The target is a short-chain alcohol dehydrogenase: MSTILISGANRGIGLELARQFAADGWRVLGTARDPSTASELASISGAEVFTLDVTQRSSIEALCADLDGVPIDALIANAGIAVNLEAKPAEVTQADFLKVVETNTFAPLALAAALKPNLLAGKLRIATAMSSLMSSIGANDWGTQYTYRASKTGLNAVWSALAREWKADGIICTLLRPGLVATRMTNFNGIAVETSVAGMKKVVSGLTIADSGRIIGYDGTDVPW

The starting design is a 63-residue minibinder: SEERRERLIENFELHADHFRRQIARNPGDAEVQRSSRLQLEQAQNVIQLLREFGADNVDLFFI

A model of the two together, with the target as the first chain:
Amino acid sequence: MSTILISGANRGIGLELARQFAADGWRVLGTARDPSTASELASISGAEVFTLDVTQRSSIEALCADLDGVPIDALIANAGIAVNLEAKPAEVTQADFLKVVETNTFAPLALAAALKPNLLAGKLRIATAMSSLMSSIGANDWGTQYTYRASKTGLNAVWSALAREWKADGIICTLLRPGLVATRMTNFNGIAVETSVAGMKKVVSGLTIADSGRIIGYDGTDVPW
Amino acid sequence: SEERRERLIENFELHADHFRRQIARNPGDAEVQRSSRLQLEQAQNVIQLLREFGADNVDLFFI
């Protein structure tokens, strides 16, 4: 039985990831900032709920203490935010920029680093993080979304560094692109969410060391840097 | 607000145009054609949700 940890697993893409991996027989370690919002996650047979705020070092340390000695085969650093995607350049605030970069760039790195012992104790040694097409400089021919783009490009940079340094440990460091997914604001998991997650689950389940350092879309295609 | 909705629609129209260009520029690449047409459809769905329900009622998980 393989074990997967999914951050931000209480809603949206993270919740559907938890559902589909659990349905495949994985032990799912799902996190939420606020466990009171995690009733759907808690209802999944084969899933366990942990409290985690990825932006708080003490919260990461508490998670690691709770998971001391637990082998983890795969990590999906999925927790992230997007704020004021519509902002023009002059409207981008320093506060939003720092918050989004902390959550989308720093926190995945901090979580992966803290869970490295658990990954080494696992059999598959898969470390993934949720990136985006917006992270790509090479594909960017339309602009927009300055803070979000910076945060996900930064994520690509730190994950690329991890891939090189953790290769000697046999840890597969791969970035995922979920595609453009939206639903009504009712916590409804529509067909688009299910399709994106099915594709990403297929990618994660098939990863080998040859895939370390790649950015792979839910549809199996590479994302340009 | 209505301004935020209009700005988000404009941004996702630019995003959709990216995939239209990928389709046009890669006529012989079946994988790019299939992937880009799917992503164009996804962008068009986001735009439709924003038009129907407004920015405050659409959850964007993406990207």
């Amino acid at each position: 039985m393989s074990t997967i940890l999914i951050s931000g697993a209480n809603r949206g893409i993270g919740l559907e990831l938890a559902r589909q991996f659990a349905a495949d027989g994985w032990r799912v370690l799902g996190t939420a900032r606020d466990p009171s919002t995690a009733s759907e996650l808690a209802s999944i047979s084969g899933a366990e709920v942990f409290t985690l705020d990825v932006t708080q070092r003490s919260s990461i340390e508490a998670l690691c203490a709770d998971l001391d000695g637990v082998p983890i085969d795969a990590l999906i650093a999925n927790a992230g935010i997007a704020v004021n995607l519509e902002a023009k350049p002059a409207e981008v605030t320093q506060a939003d920029f720092l918050k989004v970069v902390e959550t989308n760039t720093f926190a995945p790195l901090a979580l992966a680093a803290a869970l490295k012992p658990n990954l080494l104790a696992g059999k598959l040694r898969i470390a993934t993080a949720m990136s985006s097409l917006m992270s790509s400089i090479g594909a960017n021919d339309w602009g927009t979304q300055y803070t979000y783009r910076a945060s996900k490009t930064g994520l690509n940079a730190v994950w690329s560094a991890l891939a090189r340094e953790w290769k000697a440990d046999g840890i597969i460091c791969t970035l995922l692109r979920p595609g453009l997914v939206a639903t009504r604001m009712t916590n409804f998991n529509g067909i688009a969410v299910e399709t994106s997650v099915a594709g990403m689950k297929k990618v994660v389940s098939g990863l080998t060391i040859a895939d370390s350092g790649r950015i792979i879309g839910y549809d199996g295609t590479d994302v340009p840097w | 607000s209505e301004e935020r909705r209009e700005r988000l629609i404009e941004n996702f129209e630019l995003h959709a145009d990216h995939f239209r260009r990928q389709i046009a520029r890669n006529p012989g690449d079946a994988e790019v054609q299939r992937s880009s047409r799917l992503q164009l459809e996804q962008a068009q769905n986001v735009i439709q949700l924003l038009r129907e329900f407004g920015a405050d009622n659409v959850d964007l998980f993406f990207i």

The binder meets the site with two helices and a tail. Helix 1 runs past target Glu86, Glu91 and Trp142, helix 2 lies along target Arg177, Leu180 and Tyr218, and the tail pairs with the backbone of the target loop from Val181 to Met185. All structures and binding effects described here are computed, not measured. Each variant is compared with the reference, the best design so far.

## Variant 1

What does mutating binder Arg7 to Tyr do in helix 1?

Prediction: The variant ranks far worse. Arg7 forms a salt bridge with target Glu91 and rests against Glu86 and Lys88. Losing the positive charge is a plausible cause, but the variant cannot be reliably placed on the target, so its contacts are unknown.

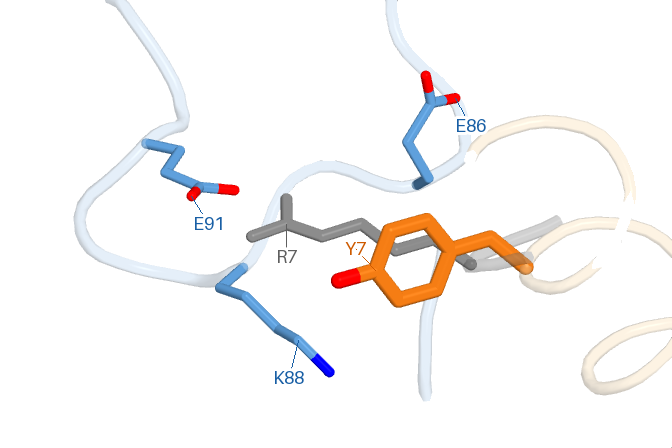
Binder Arg7 (gray) to Tyr (orange), with target Glu86, Lys88 and Glu91 in blue. Dashes in these pictures mark polar contacts in a single prediction; the description keeps to bonds found in a majority of the models.

## Variant 2

How does binder His15 to Tyr fare in the same helix?

Prediction: Modelled binding is essentially unchanged. Tyr keeps the contact with target Trp142, reaches Met134 and Leu180, and hydrogen-bonds to Arg177. Losses elsewhere may offset this: binder Leu8 leaves target Leu85, and binder Gln42 loses its hydrogen bond to the target Leu180 backbone.

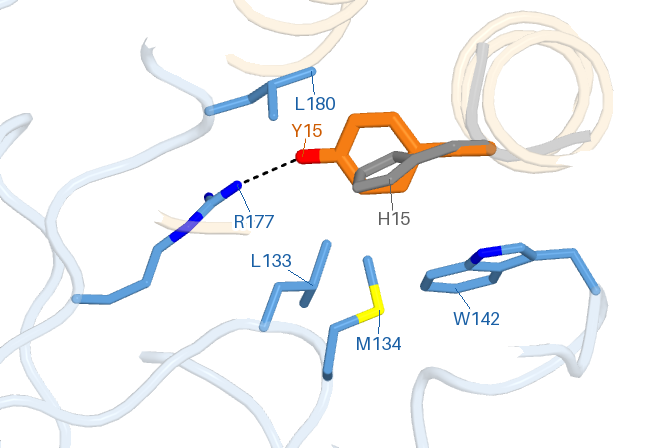
Binder His15 to Tyr, with target Met134, Trp142, Arg177 and Leu180.

## Variant 3

What about binder His15 to Met?

Prediction: It ranks about level with the reference. The flexible, nonpolar Met still meets target Trp142 and adds Met134, apparently too small a gain to matter.

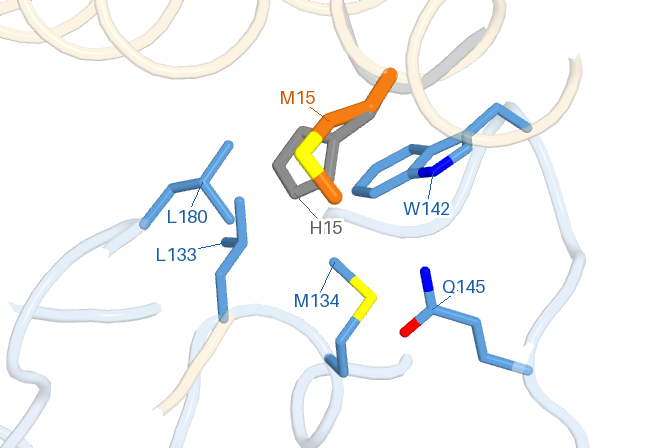
Binder His15 to Met, near target Met134 and Trp142.

## Variant 4

What follows from pairing binder Leu14 to Tyr with Phe53 to Tyr?

Prediction: Expected affinity holds steady. Position 14 in helix 1 stays against target Trp142, and position 53 in helix 2 against target Arg184. A salt bridge appears between binder Glu10 and target Lys88, without evident net benefit.

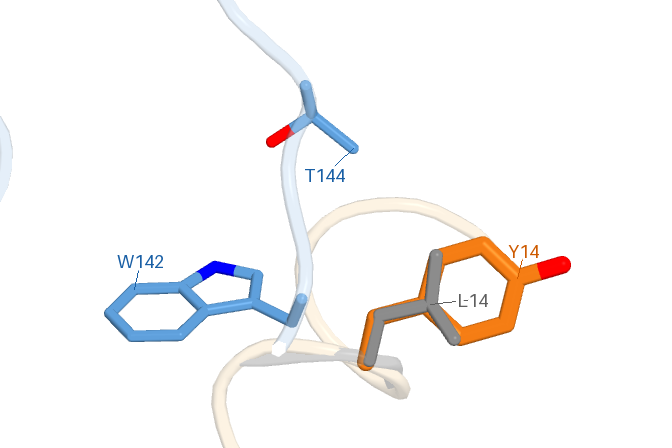
Binder Leu14 to Tyr, beside target Trp142 and Thr144.

## Variant 5

How do binder Leu14 to Val and Gln42 to Asp perform together?

Prediction: The pair is predicted to impair binding. Val14 retains contact with target Trp142. In helix 2, Gln42 hydrogen-bonds to target Tyr218 and the Leu180 backbone, whereas the shorter Asp only grazes them. Binder Leu38 also loses target Tyr218. The missing bonds are a likely cause, though neither mutation is tested alone.

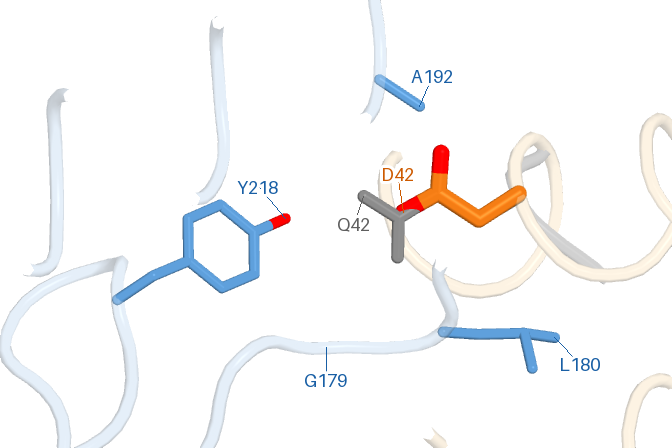
Binder Gln42 to Asp, with target Leu180 and Tyr218.

## Variant 6

What is the effect of binder Val58 to Leu in the tail?

Prediction: Computed binding stays about the same. Val hardly reaches the target loop, while the longer Leu lies against its Arg184. Binder Ile63 gains contacts with target Ser132, Arg177 and Gly179, and binder Leu38 loses target Tyr218. The exchange brings no clear advantage.

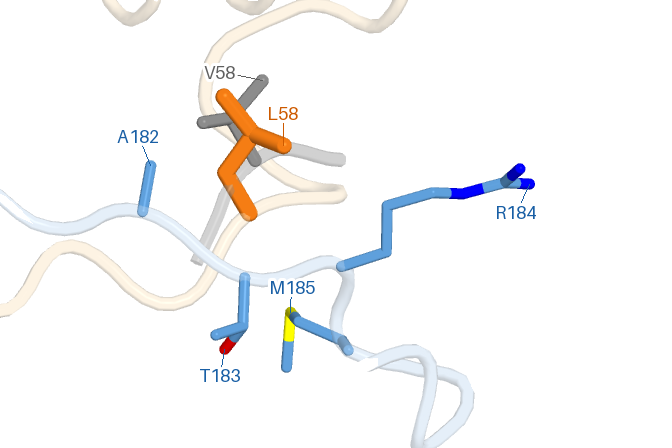
Binder Val58 to Leu, along target Ala182 to Met185.

## Variant 7

Where does binder Phe53 to Leu rank?

Prediction: It roughly ties with the reference, which is still the starting design. Leu sits against target Arg184 as Phe and Tyr do, suggesting that this contact needs no aromatic ring.

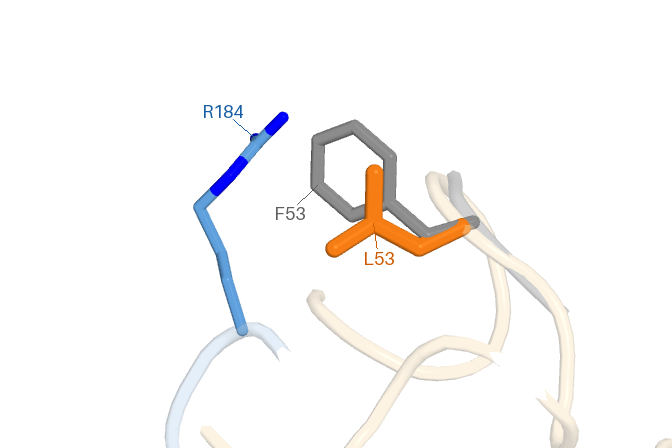
Binder Phe53 to Leu, beside target Arg184.

## Variant 8

What happens at the tail's tip with binder Phe62 to His and Ile63 to Phe?

Prediction: Modelled binding is improved, and this variant becomes the reference. Phe62 contacts target Leu85, Tyr148 and Leu180 and pairs with the Val181 backbone, while His62 makes only glancing contacts. Position 63 keeps its backbone hydrogen bond to target Ser132 and trades Met134 for Leu180.

Binder His15 also gains target Leu180, and binder Gln42 settles against target Tyr218 as binder Leu38 leaves it. Better packing around target Leu180 may explain the gain, but neither mutation can be credited separately.

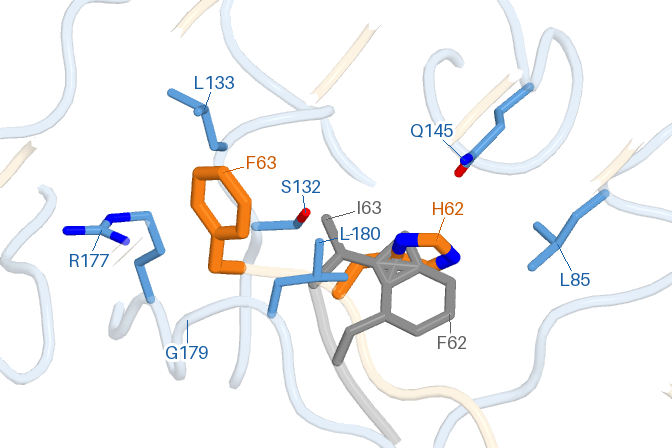
Binder Phe62 to His and Ile63 to Phe, with target Leu85, Ser132 and Leu180.

## Variant 9

How does helix 2 respond to binder Val46 to Met?

Prediction: Computed affinity decreases. Val lies against target Ala182, and Met spreads across Leu180, Val181 and Ala182. The contacts alone do not explain the drop, although holding a long, flexible side chain in place may carry a cost.

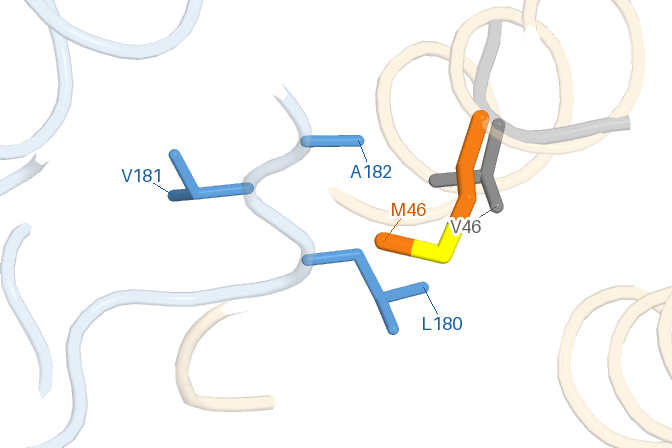
Binder Val46 to Met, with target Leu180, Val181 and Ala182.

## Variant 10

What does binder Gln39 to Asp do, also in helix 2?

Prediction: The mutation is predicted to improve binding and joins the reference. A hydrogen bond to target Arg177 becomes a salt bridge, and binder Phe19 gains contact with target Leu180. The new negative charge lies near target Asp219, but attraction to the arginine appears to outweigh that repulsion.

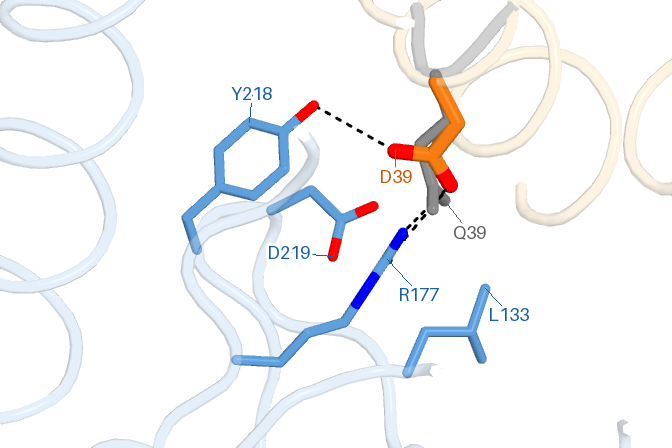
Binder Gln39 to Asp, near target Arg177 and Asp219.

## Variant 11

What comes of reversing a tail charge with binder Asp59 to Arg?

Prediction: Expected binding is about unchanged. A salt bridge with target Arg11 gives way to contact between like charges. The backbone hydrogen bond to target Thr183 and the packing against Met185 both survive, so these may matter more here than charge does.

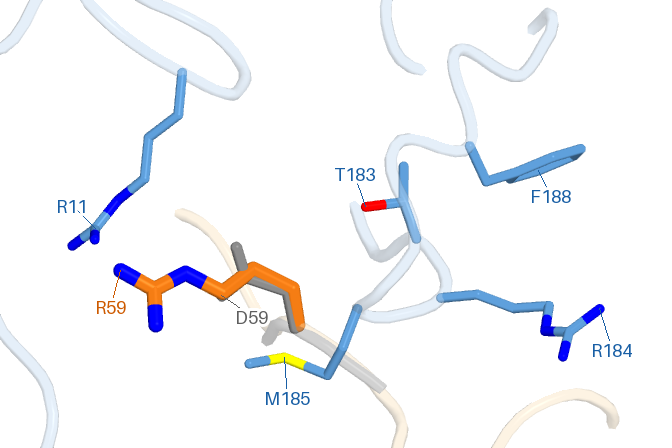
Binder Asp59 to Arg, with target Arg11, Thr183 and Met185.

## Variant 12

How does binder Ala43 to Ile fare in helix 2?

Prediction: It ranks worse. Ala only brushes target Leu180. The branched Ile packs against it, but binder Phe19 loses its own contact there, suggesting that added bulk disturbs the neighbouring fit.

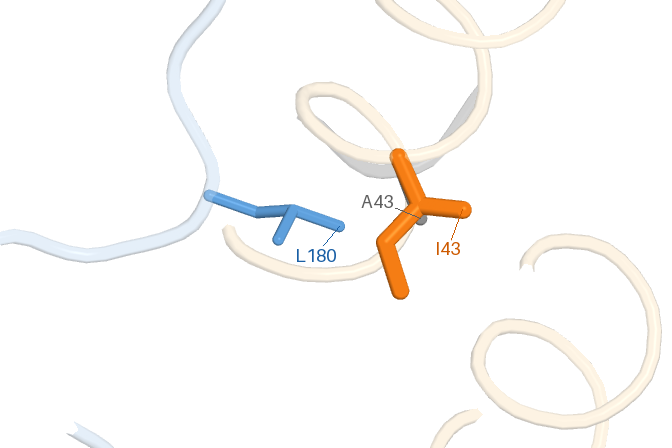
Binder Ala43 to Ile, beside target Leu180.

## Variant 13

What is the result of binder Gln42 to Val?

Prediction: Modelled affinity decreases sharply. Val touches target Leu180 and Ala192, but its side chain cannot hydrogen-bond to Tyr218 or the Leu180 backbone. Binder Phe19 and Val46 also lose target Leu180, though binder Leu38 regains target Tyr218. Together with the Asp variant, this points to a need for glutamine's reach and amide group.

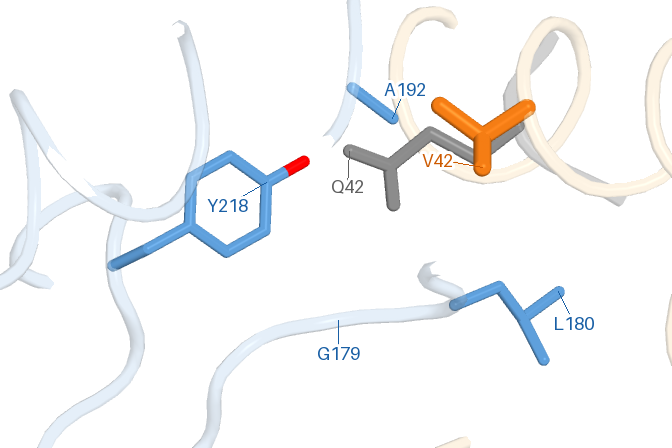
Binder Gln42 to Val, with target Leu180, Ala192 and Tyr218.

## Variant 14

How does binder His15 to Phe compare with the reference?

Prediction: Computed binding is reduced. Phe adds target Leu133 and Met134 to the existing Trp142 and Leu180 contacts. However, binder Phe19 loses target Leu180, and binder Gln42 loses its hydrogen bond to target Tyr218. As with Tyr, a larger ring seems to gain contacts at its neighbours' expense, here at a net cost.

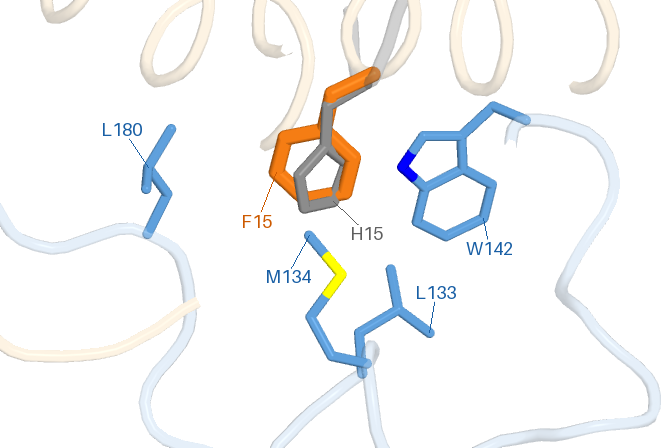
Binder His15 to Phe, among target Leu133, Met134, Trp142 and Leu180.

## Variant 15

What happens with binder Ala43 to Lys?

Prediction: The mutation is predicted to impair binding severely. Ala's faint contact with target Leu180 gives way to faint ones with Gly179 and Val181. Binder His15 and Phe19 both lose target Leu180, and the bond from binder Gln42 to target Tyr218 breaks. A long, charged side chain probably disrupts this largely nonpolar cluster.

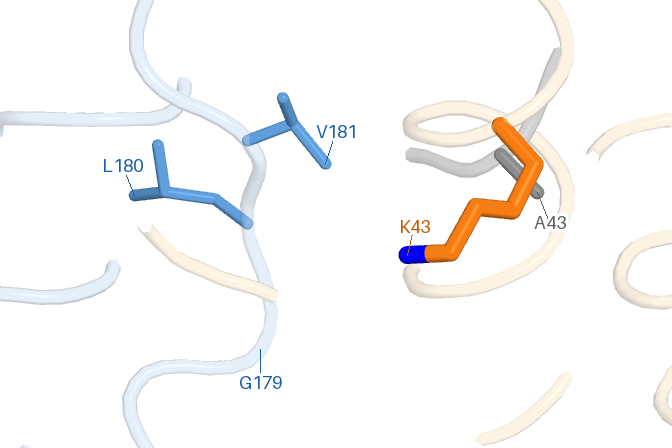
Binder Ala43 to Lys, near target Gly179, Leu180 and Val181.

## Variant 16

What does binder Phe61 to Met do in the tail?

Prediction: Expected affinity barely moves. Phe contacts target Arg11 and Ile13. Met keeps Ile13 and reaches target Gly12, Val181, Thr183, Phe188 and Val193. Both pair with the target Val181 backbone, and the wider side-chain contact seems to add little.

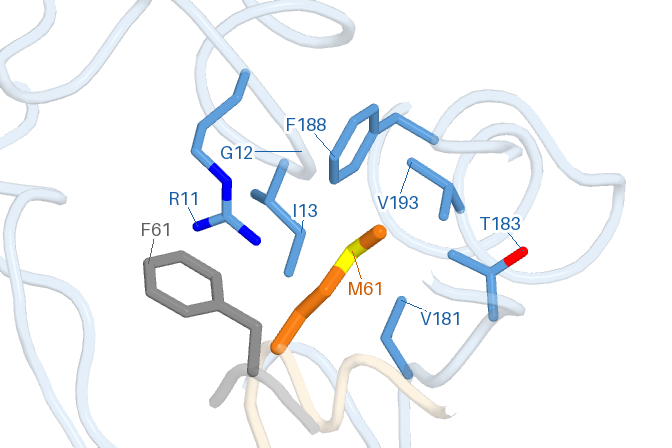
Binder Phe61 to Met, with target Arg11, Ile13, Val181 and Phe188.

## Variant 17

How does binder Arg7 to Tyr fare on the current reference?

Prediction: Modelled binding is again greatly reduced. Tyr stays against target Glu86 but cannot form the salt bridge to Glu91. Binder Leu8 loses target Leu85 and Glu86, and binder Asn11 loses its hydrogen bond to the target Leu85 backbone. The charge pair therefore appears to anchor this stretch of helix 1.

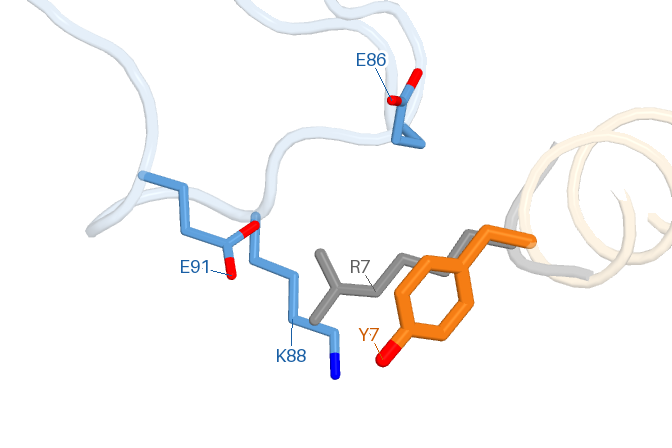
Binder Arg7 to Tyr, with target Glu86, Lys88 and Glu91.

## Variant 18

What is the effect of binder Phe61 to Thr?

Prediction: Computed affinity increases, making this the new reference. Position 61 leaves target Arg11, Ile13 and Val181 to lie against Gly80, with its backbone hydrogen-bonded to target Tyr148. Binder Val46 loses target Leu180.

In this model, binder His62 pairs with the target Val181 backbone and hydrogen-bonds to Asn78, while binder Phe63 nestles among target Leu85, Met134, Gln145, Tyr148 and Leu180. The smaller Thr may let the whole tip seat differently.

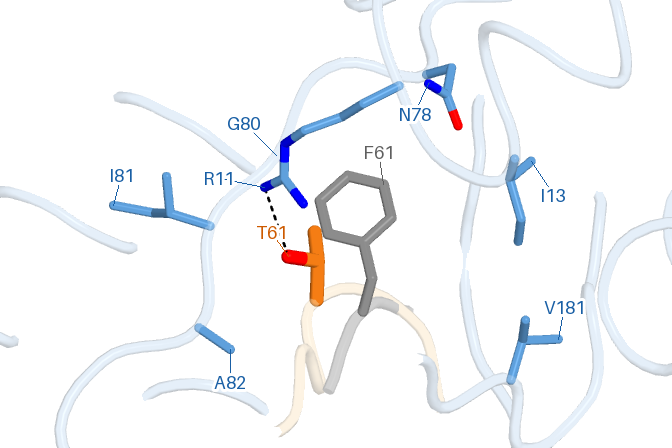
Binder Phe61 to Thr, with target Arg11, Ile13, Gly80 and Val181.

## The design and its site

The best design ranks far better than the start, carrying Gln39 to Asp, Phe61 to Thr, Phe62 to His and Ile63 to Phe: SEERRERLIENFELHADHFRRQIARNPGDAEVQRSSRLDLEQAQNVIQLLREFGADNVDLTHF

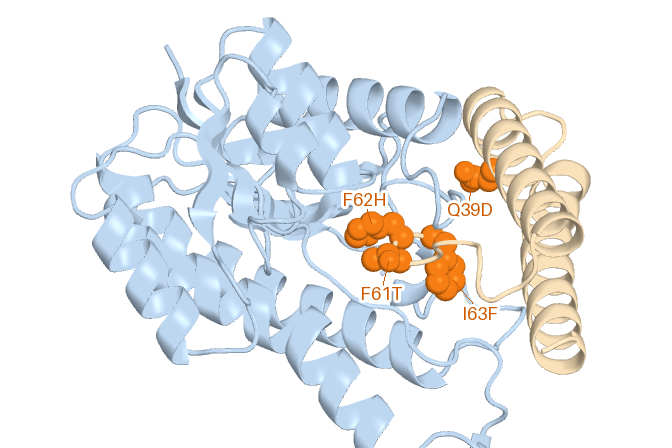
The final complex, with the target pale blue, the binder pale orange and the mutated side chains as orange spheres.

In the binder's helices, the predictions favor matched polar partners: a positive Arg7 for target Glu91, a negative Asp39 for target Arg177, and the Gln42 amide for target Tyr218 and the Leu180 backbone. In the tail, they favor backbone hydrogen bonds and a small Thr61, followed by a polar His62 and an aromatic Phe63, the last two tested only as a pair. Binder positions 53, 58 and 59 tolerate the mutations tried.

The predictions also favor preserving the fit of binder His15, Phe19 and Gln42 around target Leu180, with compact binder residues Ala43 and Val46 nearby. They argue against extra bulk at 43 or 46, Phe at 15, and replacing Arg7 or Gln42, even where the new side chain touches more of the target.